# A nanobody against a bacterial DUF6129 domain-containing protein

Target sequence: MLTAEQVQHIAQRIGELPLEEASLSILRESYPGLHFTWCLDDDIGVQTPYAEHEGFNLYLIDGREHCLKFTQSLEHATGLVIAEIIADD

Starting nanobody, numbered sequentially along the chain: QVQLQESGGGLVQAGGSLRLSCTTSGFTGKFYDISWFRQAPGEEREFVGAIIVLFDTTDYADSVKGRFTISRDNAKNTFYLQMNSLKTEDTAVYYCARGDLRRQTGEYDVWGQGTQVTVSS

Computed backbone of the complex, before any changes:
């Protein structure tokens, strides 16, 4: 379960870190009840991000059940996908 | 194109161990989970456990926690269900299935054929 304040803090921390899997350990230590993963935004497909930032989008994952789904609900979120935006392919 | 096949079922005595395999083909990326289900004759299909590839985490039904472990071998494109301390009530056909996060359905879209596990007393 996330709050808007937590997402804002997470986004701020992401902006201070290299966008890569190794940087996620810092977030996992700060938020041990949440799951984090990184990908390229192109790998998401046609999904609406929860939040758009310079260089990355954030997506919320509802994993309260064993079959995951994207959600727009902070209340339902158990994980975040940090999706790097690569300009000019 | 995406396919799953279970193997490793058989007859085992109560208290024994067995490892099932779920061999995958055509899987790409990490936006999926592999879940194990079981079904005994005359009963509804029951969730056993899952590995959530997106986050590299596992989850188990209360009835099997501490006895069953899910793992993977990426080189062999295979997921495993290690079953220890087996009980007669674990007797069932075991299935593996894929849930694909990007399809936005919350449903399993690919199922294996099943493998029989029989636990004798």
């Amino acid at each position: 379960m996330l709050t808007a304040e937590q997402v804002q803090h997470i986004a701020q921390r992401i902006g201070e870190l290299p966008l890569e899997e190794a940087s996620l350990s810092i977030l996992r230590e700060s938020y041990p009840g949440l799951h984090f993963t990184w990908c390229l935004d192109d790998d998401i497909g046609v999904q609406t991000p929860y939040a758009e930032h310079e260089g990355f989008n954030l997506y919320l994952i509802d994993g309260r059940e064993h079959c995951l789904k994207f959600t727009q609900s902070l209340e339902h979120a158990t994980g975040l996908v940090i999706a790097e935006i690569i300009a000019d392919d | 194109q995406v396919q799953l096949q279970e193997s490793g079922g058989g007859l085992v005595q109560a208290g024994g161990s067995l490892r099932l395999s779920c061999t995958t083909s055509g899987f790409t990326g990490k936006f999926y989970d592999i879940s194990w289900f079981r079904q005994a004759p005359g009963e509804e299909r029951e969730f056993v456990g899952a590995i959530i590839v997106l986050f590299d985490t596992t989850d188990y039904a209360d009835s099997v926690k501490g006895r069953f472990t899910i793992s993977r071998d990426n080189a062999k494109n295979t997921f495993y269900l290690q079953m220890n301390s087996l009980k007669t009530e674990d007797t069932a056909v075991y299935y593996c299935a894929r849930g694909d996060l990007r399809r936005q359905t919350g449903e399993y879209d690919v199922w294996g054929q099943g493998t029989q596990v029989t636990v004798s007393s």

All structures and outcomes here are computed predictions, and none has been checked by experiment.

## CDR3 and CDR2 against the target's loop and strands

The first candidate carries Y108->T in CDR3, replacing a tyrosine that rests against target loop residues H66 and C67. Predicted affinity is lower than that of the template, the best design so far, which changes only when a candidate improves on it. Threonine makes no steady contact, probably for lack of reach, and binder Q104 loses its hydrogen bond to target Q47.

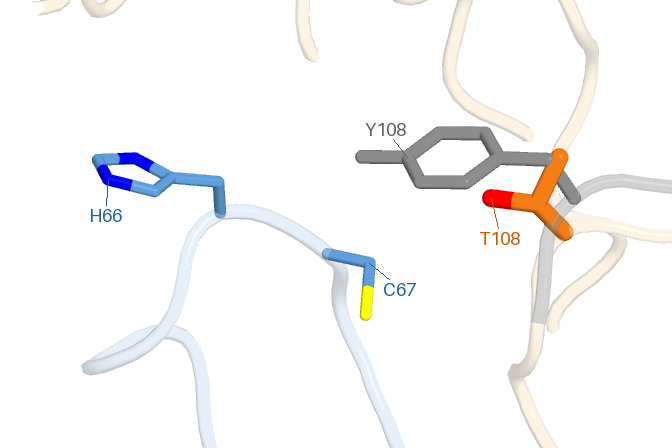
Y108->T beside target H66 and C67, with the old side chain gray, the new one orange and target residues blue. The close-ups each come from a single predicted structure, whose polar contacts are dashed; some don't hold up in repeat predictions, and the text doesn't count them.

In CDR2, F55->R replaces a ring that lies against target strand residues H35, F36, T37, I61 and G79, and loop residue L68. Predicted affinity falls sharply. No reliable binding pose emerges, plausibly because this largely nonpolar site cannot compensate for a buried charge.

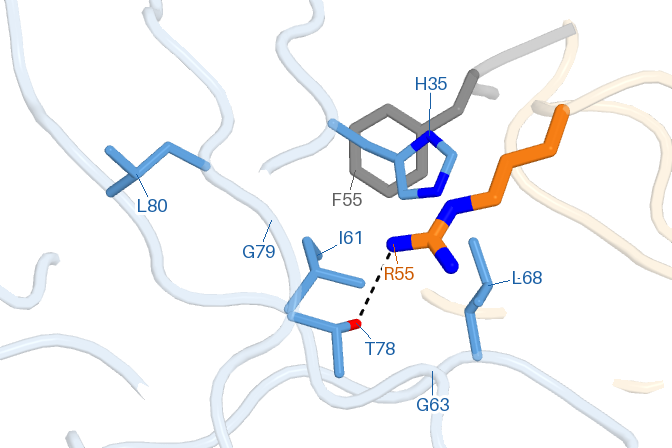
F55->R among target H35, I61, L68 and G79.

F55->Y adds just a hydroxyl to the same ring. The candidate has lower predicted affinity. Tyrosine retains only target H35 and L68, while binder K30 and L54 lose their hydrogen bonds to target T37. Accommodating the hydroxyl may shift the binder along the strand.

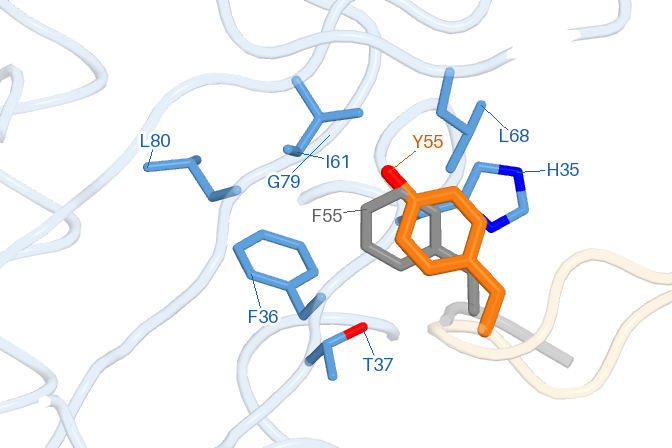
F55->Y with target H35, T37, I61 and L68.

L101->V shortens a CDR3 side chain that touches target I61, L68, K69 and F70. Predicted affinity is higher, and this candidate becomes the template. Valine gives up target I61 but keeps the rest. Meanwhile, binder F31 reaches target V81, and binder R102 hydrogen-bonds to the backbone of target D43. The smaller hydrophobe may let its neighbors settle closer.

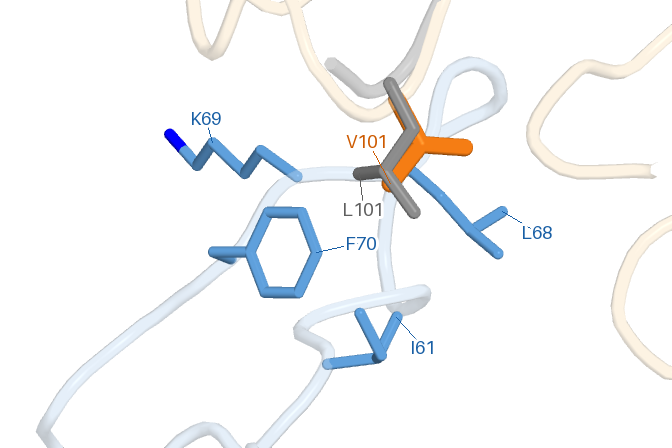
L101->V facing target I61, L68, K69 and F70.

On this template, F55->I puts a branched aliphatic group where the ring spans the target's strands and L68. The result is lower predicted affinity. Isoleucine touches only target H35 and T37, suggesting that hydrophobicity alone cannot replace the ring's size and flat shape.

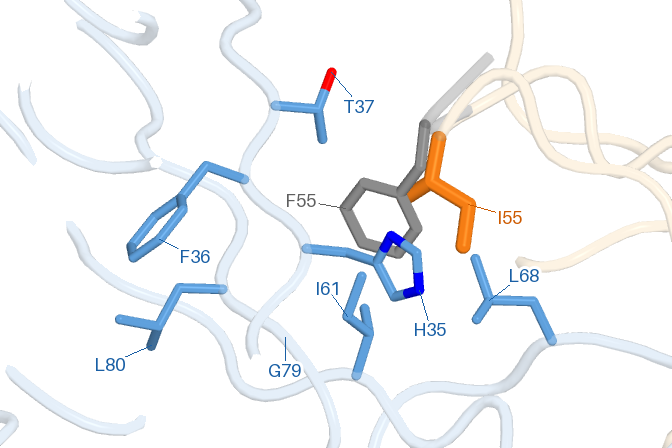
F55->I near target H35, F36, T37 and I61.

F55->R is next tested alongside V101, again replacing the ring in that target pocket. Predicted affinity is far lower. The complex cannot be modelled with confidence, and the cost of burying a charge remains the likely cause.

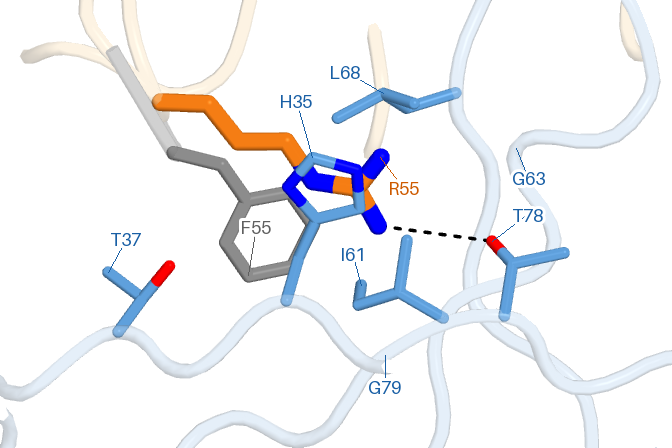
F55->R surrounded by target H35, T37, I61 and L68.

## Along target residues H66 to F70

Y108->N removes a tyrosine that, in the current template, touches target H66 and C67 and hydrogen-bonds to the H66 backbone. Predicted affinity is about the same, so the tyrosine stays. Asparagine only grazes those residues, but binder D33 bonds to the backbone of target L68, and binder F37 meets target H66. These gains may offset the loss. Threonine was tested on a different template, so the two substitutions are not directly comparable.

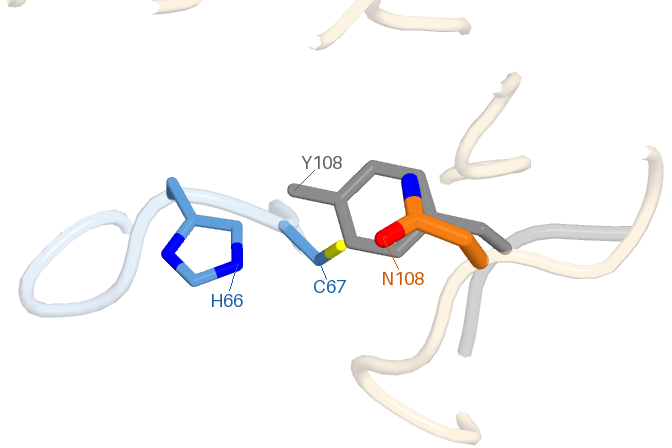
Y108->N next to target H66 and C67.

Another candidate pairs V101 with F55->Y, modifying the ring held between the target's strands and L68. Predicted affinity drops. Tyrosine again touches only target H35 and L68, and binder T57 loses target H35, consistent with a hydroxyl that fits the pocket poorly.

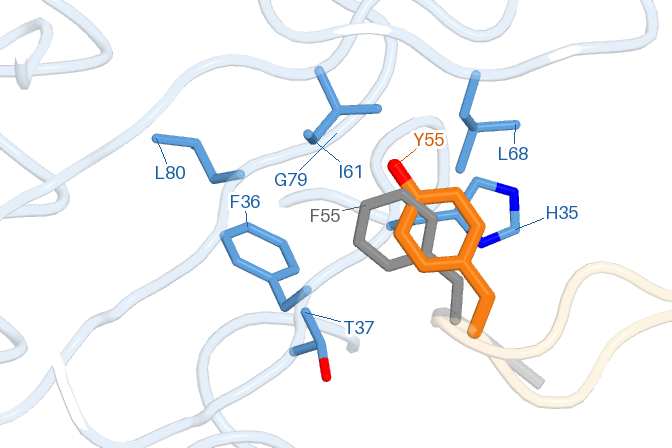
F55->Y amid target H35, F36, I61 and L68.

Y108->F removes the hydroxyl from the ring lying against target H66 and C67. This leaves predicted affinity essentially unchanged, and the template stands. Phenylalanine preserves both packing contacts without the backbone hydrogen bond, which therefore seems to contribute little.

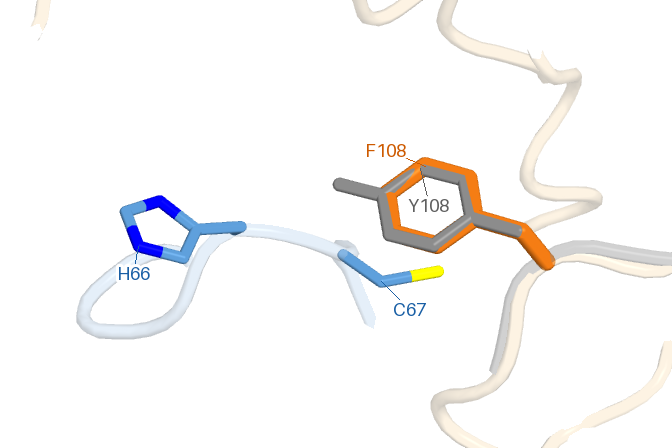
Y108->F alongside target H66 and C67.

V101->D places a carboxylate where valine meets target L68, K69 and F70. A large loss of predicted affinity follows, with no dependable pose. Despite the nearby lysine, aspartate probably pays heavily for shedding water beside leucine and phenylalanine.

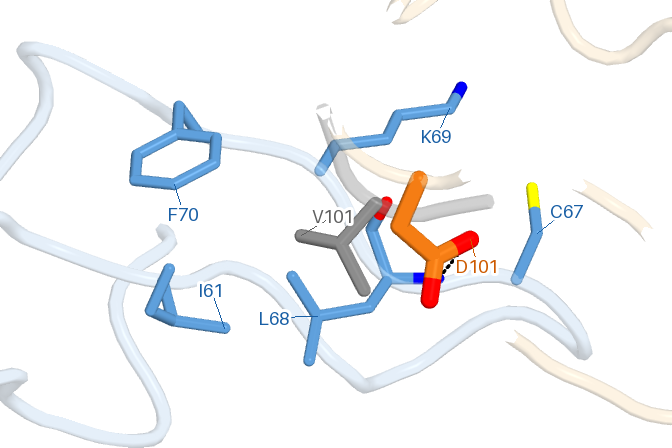
V101->D opposite target L68, K69 and F70.

Further along CDR3, Q104->N shortens an amide side chain that hydrogen-bonds to target Q47 and touches both Q47 and F70. Predicted affinity rises, and the mutation joins V101 in the template. Asparagine still touches both residues but bonds to the target F70 backbone instead, while binder V101 loses target K69. A shorter side chain with a backbone partner may cost less to hold in place.

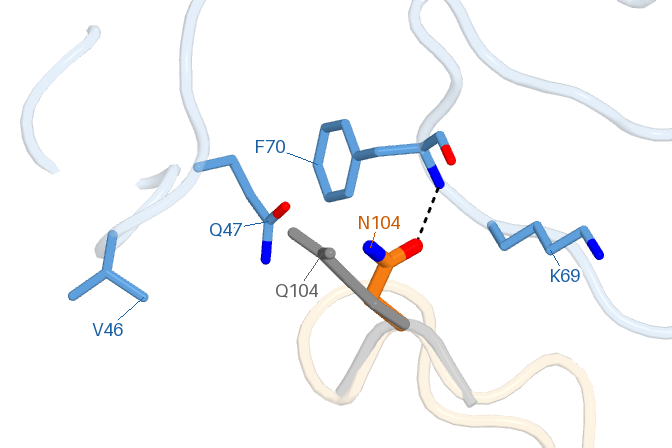
Q104->N near target Q47, K69 and F70.

I52->R, in CDR2, replaces an isoleucine whose only partner is target L68. The candidate shows higher predicted affinity, and R52 is carried forward. Arginine keeps that contact, leans on target H66 and hydrogen-bonds to the backbones of target E65 and H66. Binder D33 also gains contact with target C67 and a bond to the L68 backbone. The likely advantage is a side chain long enough to cover the leucine while bringing a hydrogen-bond donor to the loop.

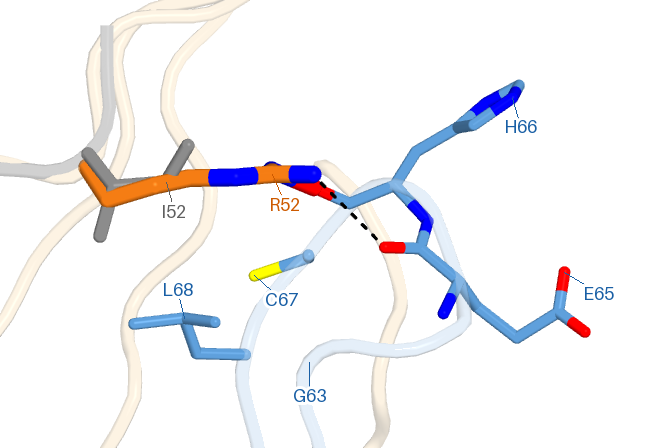
I52->R beside target E65, H66, C67 and L68.

In CDR1, D33->F replaces the aspartate that now touches target C67 and bonds to the L68 backbone. Predicted affinity is lower. Phenylalanine contacts both residues but cannot supply that bond, and binder R52 loses its bond to target H66. Extra nonpolar contact apparently does not repay the lost polar interactions.

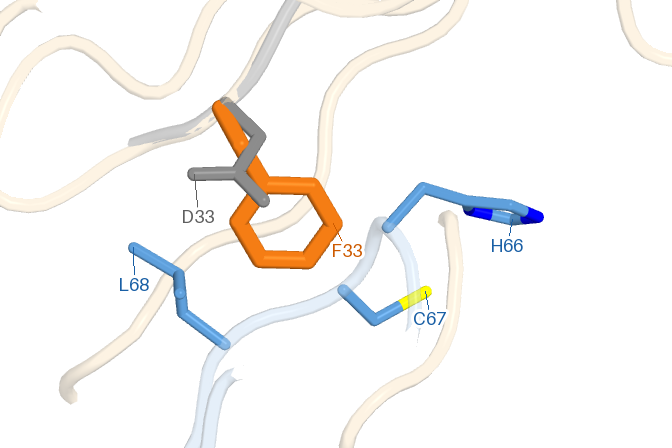
D33->F against target H66, C67 and L68.

## The rim and the pocket between the strands and loop

E107->D shortens a CDR3 residue that only brushes target C67. Predicted affinity hardly moves, and the template keeps glutamate. Aspartate is just as marginal a contact, as might be expected at the rim of an interface.

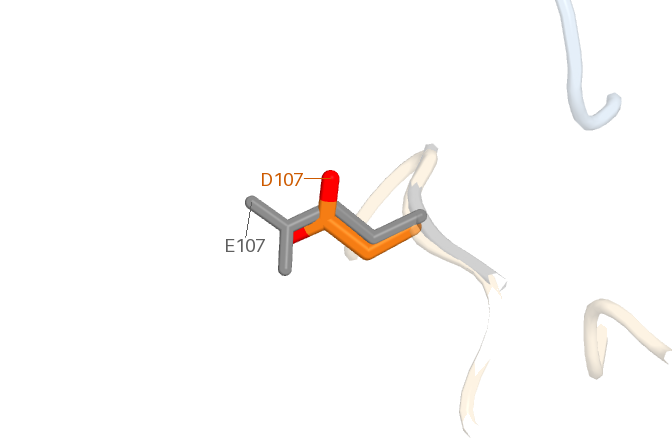
E107->D, with no target residue close enough to be drawn.

F55->Q substitutes a flexible amide for the ring contacting target H35, F36, T37, I61, L68 and G79. The mutation lowers predicted affinity. Glutamine keeps only target H35 and L68, and binder K30 loses its bond to target T37. Gains elsewhere, including a bond from binder D59 to target H66, seem insufficient to make up for a poorly filled pocket.

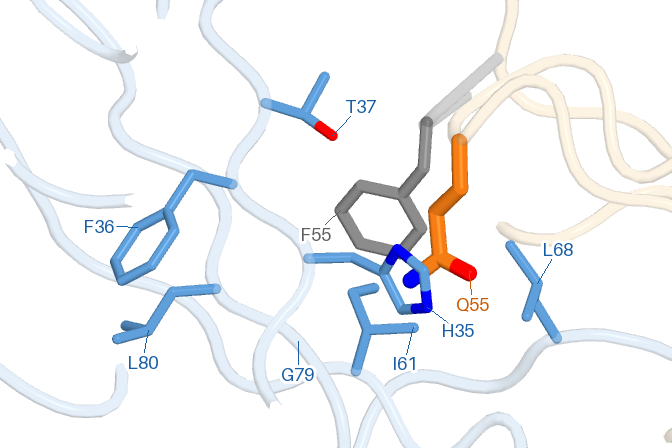
F55->Q among target H35, T37, I61 and L68.

F55->Y now modifies that same pocket-filling ring with R52 and N104 present. Predicted affinity is much lower. Here tyrosine hydrogen-bonds to target T78 and the backbones of target I61 and G79, but it loses target F36 and T37. The bonds from binder K30 to target T37 and from binder R52 to target H66 also disappear. Satisfying the hydroxyl appears to distort the surrounding interface, so new hydrogen bonds need not mean a net gain.

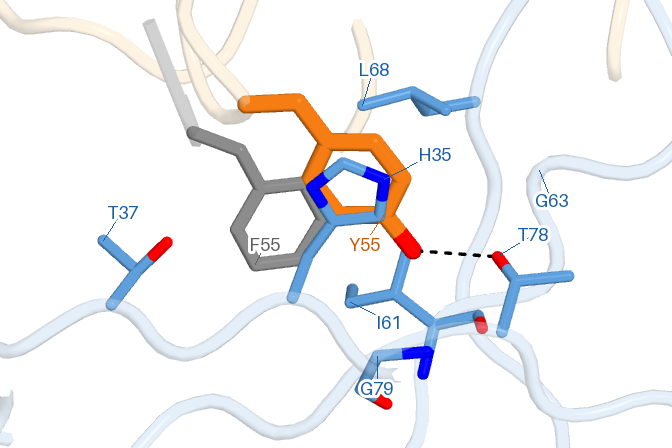
F55->Y with target I61, L68, T78 and G79.

## The flanking loops and helix

R52->Y replaces the arginine that covers target H66 and L68 and bonds to the E65 and H66 backbones. Predicted affinity is comparable, and arginine is retained. Tyrosine keeps both packing contacts and the bond to target H66, suggesting that these matter more than positive charge.

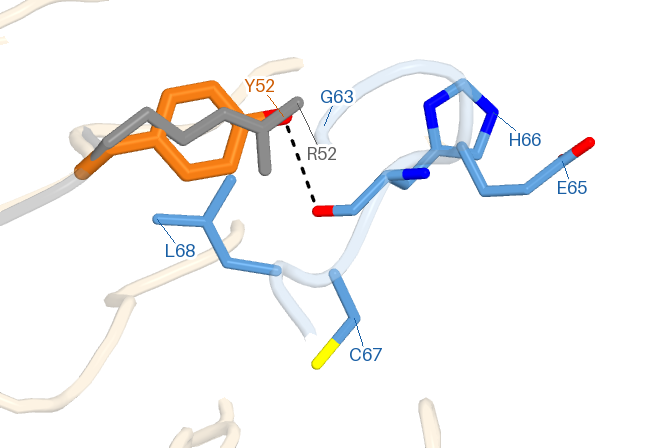
R52->Y near target E65, H66 and L68.

R102->H alters the CDR3 residue that hydrogen-bonds to the backbone of D43 in a target helix. There is no appreciable change in predicted affinity, so the template stays. Histidine makes the same bond, which may be all this position needs.

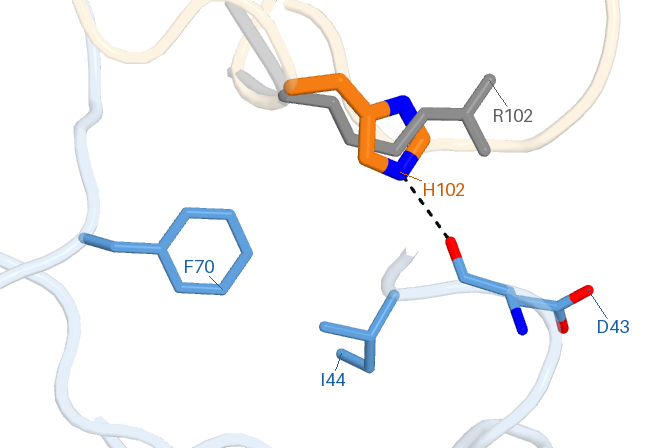
R102->H beside target D43, I44 and F70.

V101->Y introduces a large aromatic group where valine touches target L68 and F70. Predicted affinity declines. Tyrosine adds target K69, and some contacts form elsewhere, but binder L54 loses its backbone bond to target T37. Binder T57 and N104 also stop packing against target H35 and Q47, respectively. As with leucine, extra bulk here may prevent the neighboring residues from seating well.

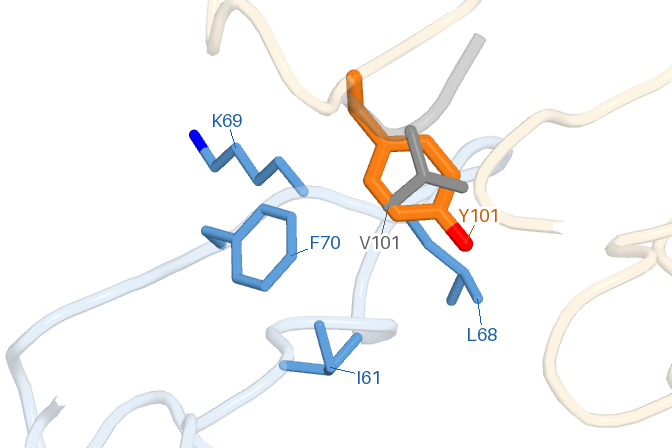
V101->Y facing target I61, L68, K69 and F70.

## The whole interface

The best design combines I52->R/L101->V/Q104->N. Its predicted affinity is far higher than that of the starting nanobody, and its interface is modelled with confidence.

Final sequence: QVQLQESGGGLVQAGGSLRLSCTTSGFTGKFYDISWFRQAPGEEREFVGAIRVLFDTTDYADSVKGRFTISRDNAKNTFYLQMNSLKTEDTAVYYCARGDVRRNTGEYDVWGQGTQVTVSS

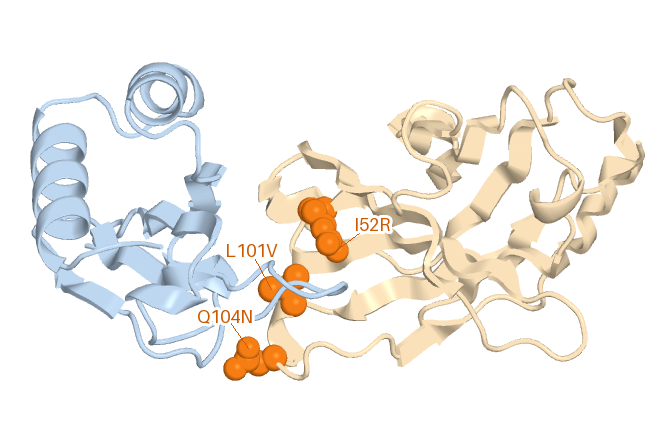
The final complex, with the target pale blue, the binder pale orange and the side chains that differ from the start as orange spheres.

The predictions favor phenylalanine at binder position 55, filling the pocket formed by target H35, F36, T37, I61, L68 and G79. Beside it, binder K30 and L54 hydrogen-bond to the target strand at T37, and binder F31 covers target C39, D43, I44 and F70, although these supporting positions are untested by mutation. At binder position 101, a compact hydrophobe such as valine best suits target L68 and F70.

Around this core, the predictions favor polar groups that reach the target's backbone: arginine or tyrosine at binder position 52, asparagine at 104 and aspartate at 33. Position 102 accepts arginine or histidine, and 107 either acidic residue. Position 108 accepts tyrosine, phenylalanine or asparagine, though threonine fares worse in the starting design.

The changes to avoid, by these predictions, are above all arginine at 55 and aspartate at 101, which put charge into the core. Tyrosine, isoleucine and glutamine at 55 are also disfavored, as are bulky rings at 33 and 101.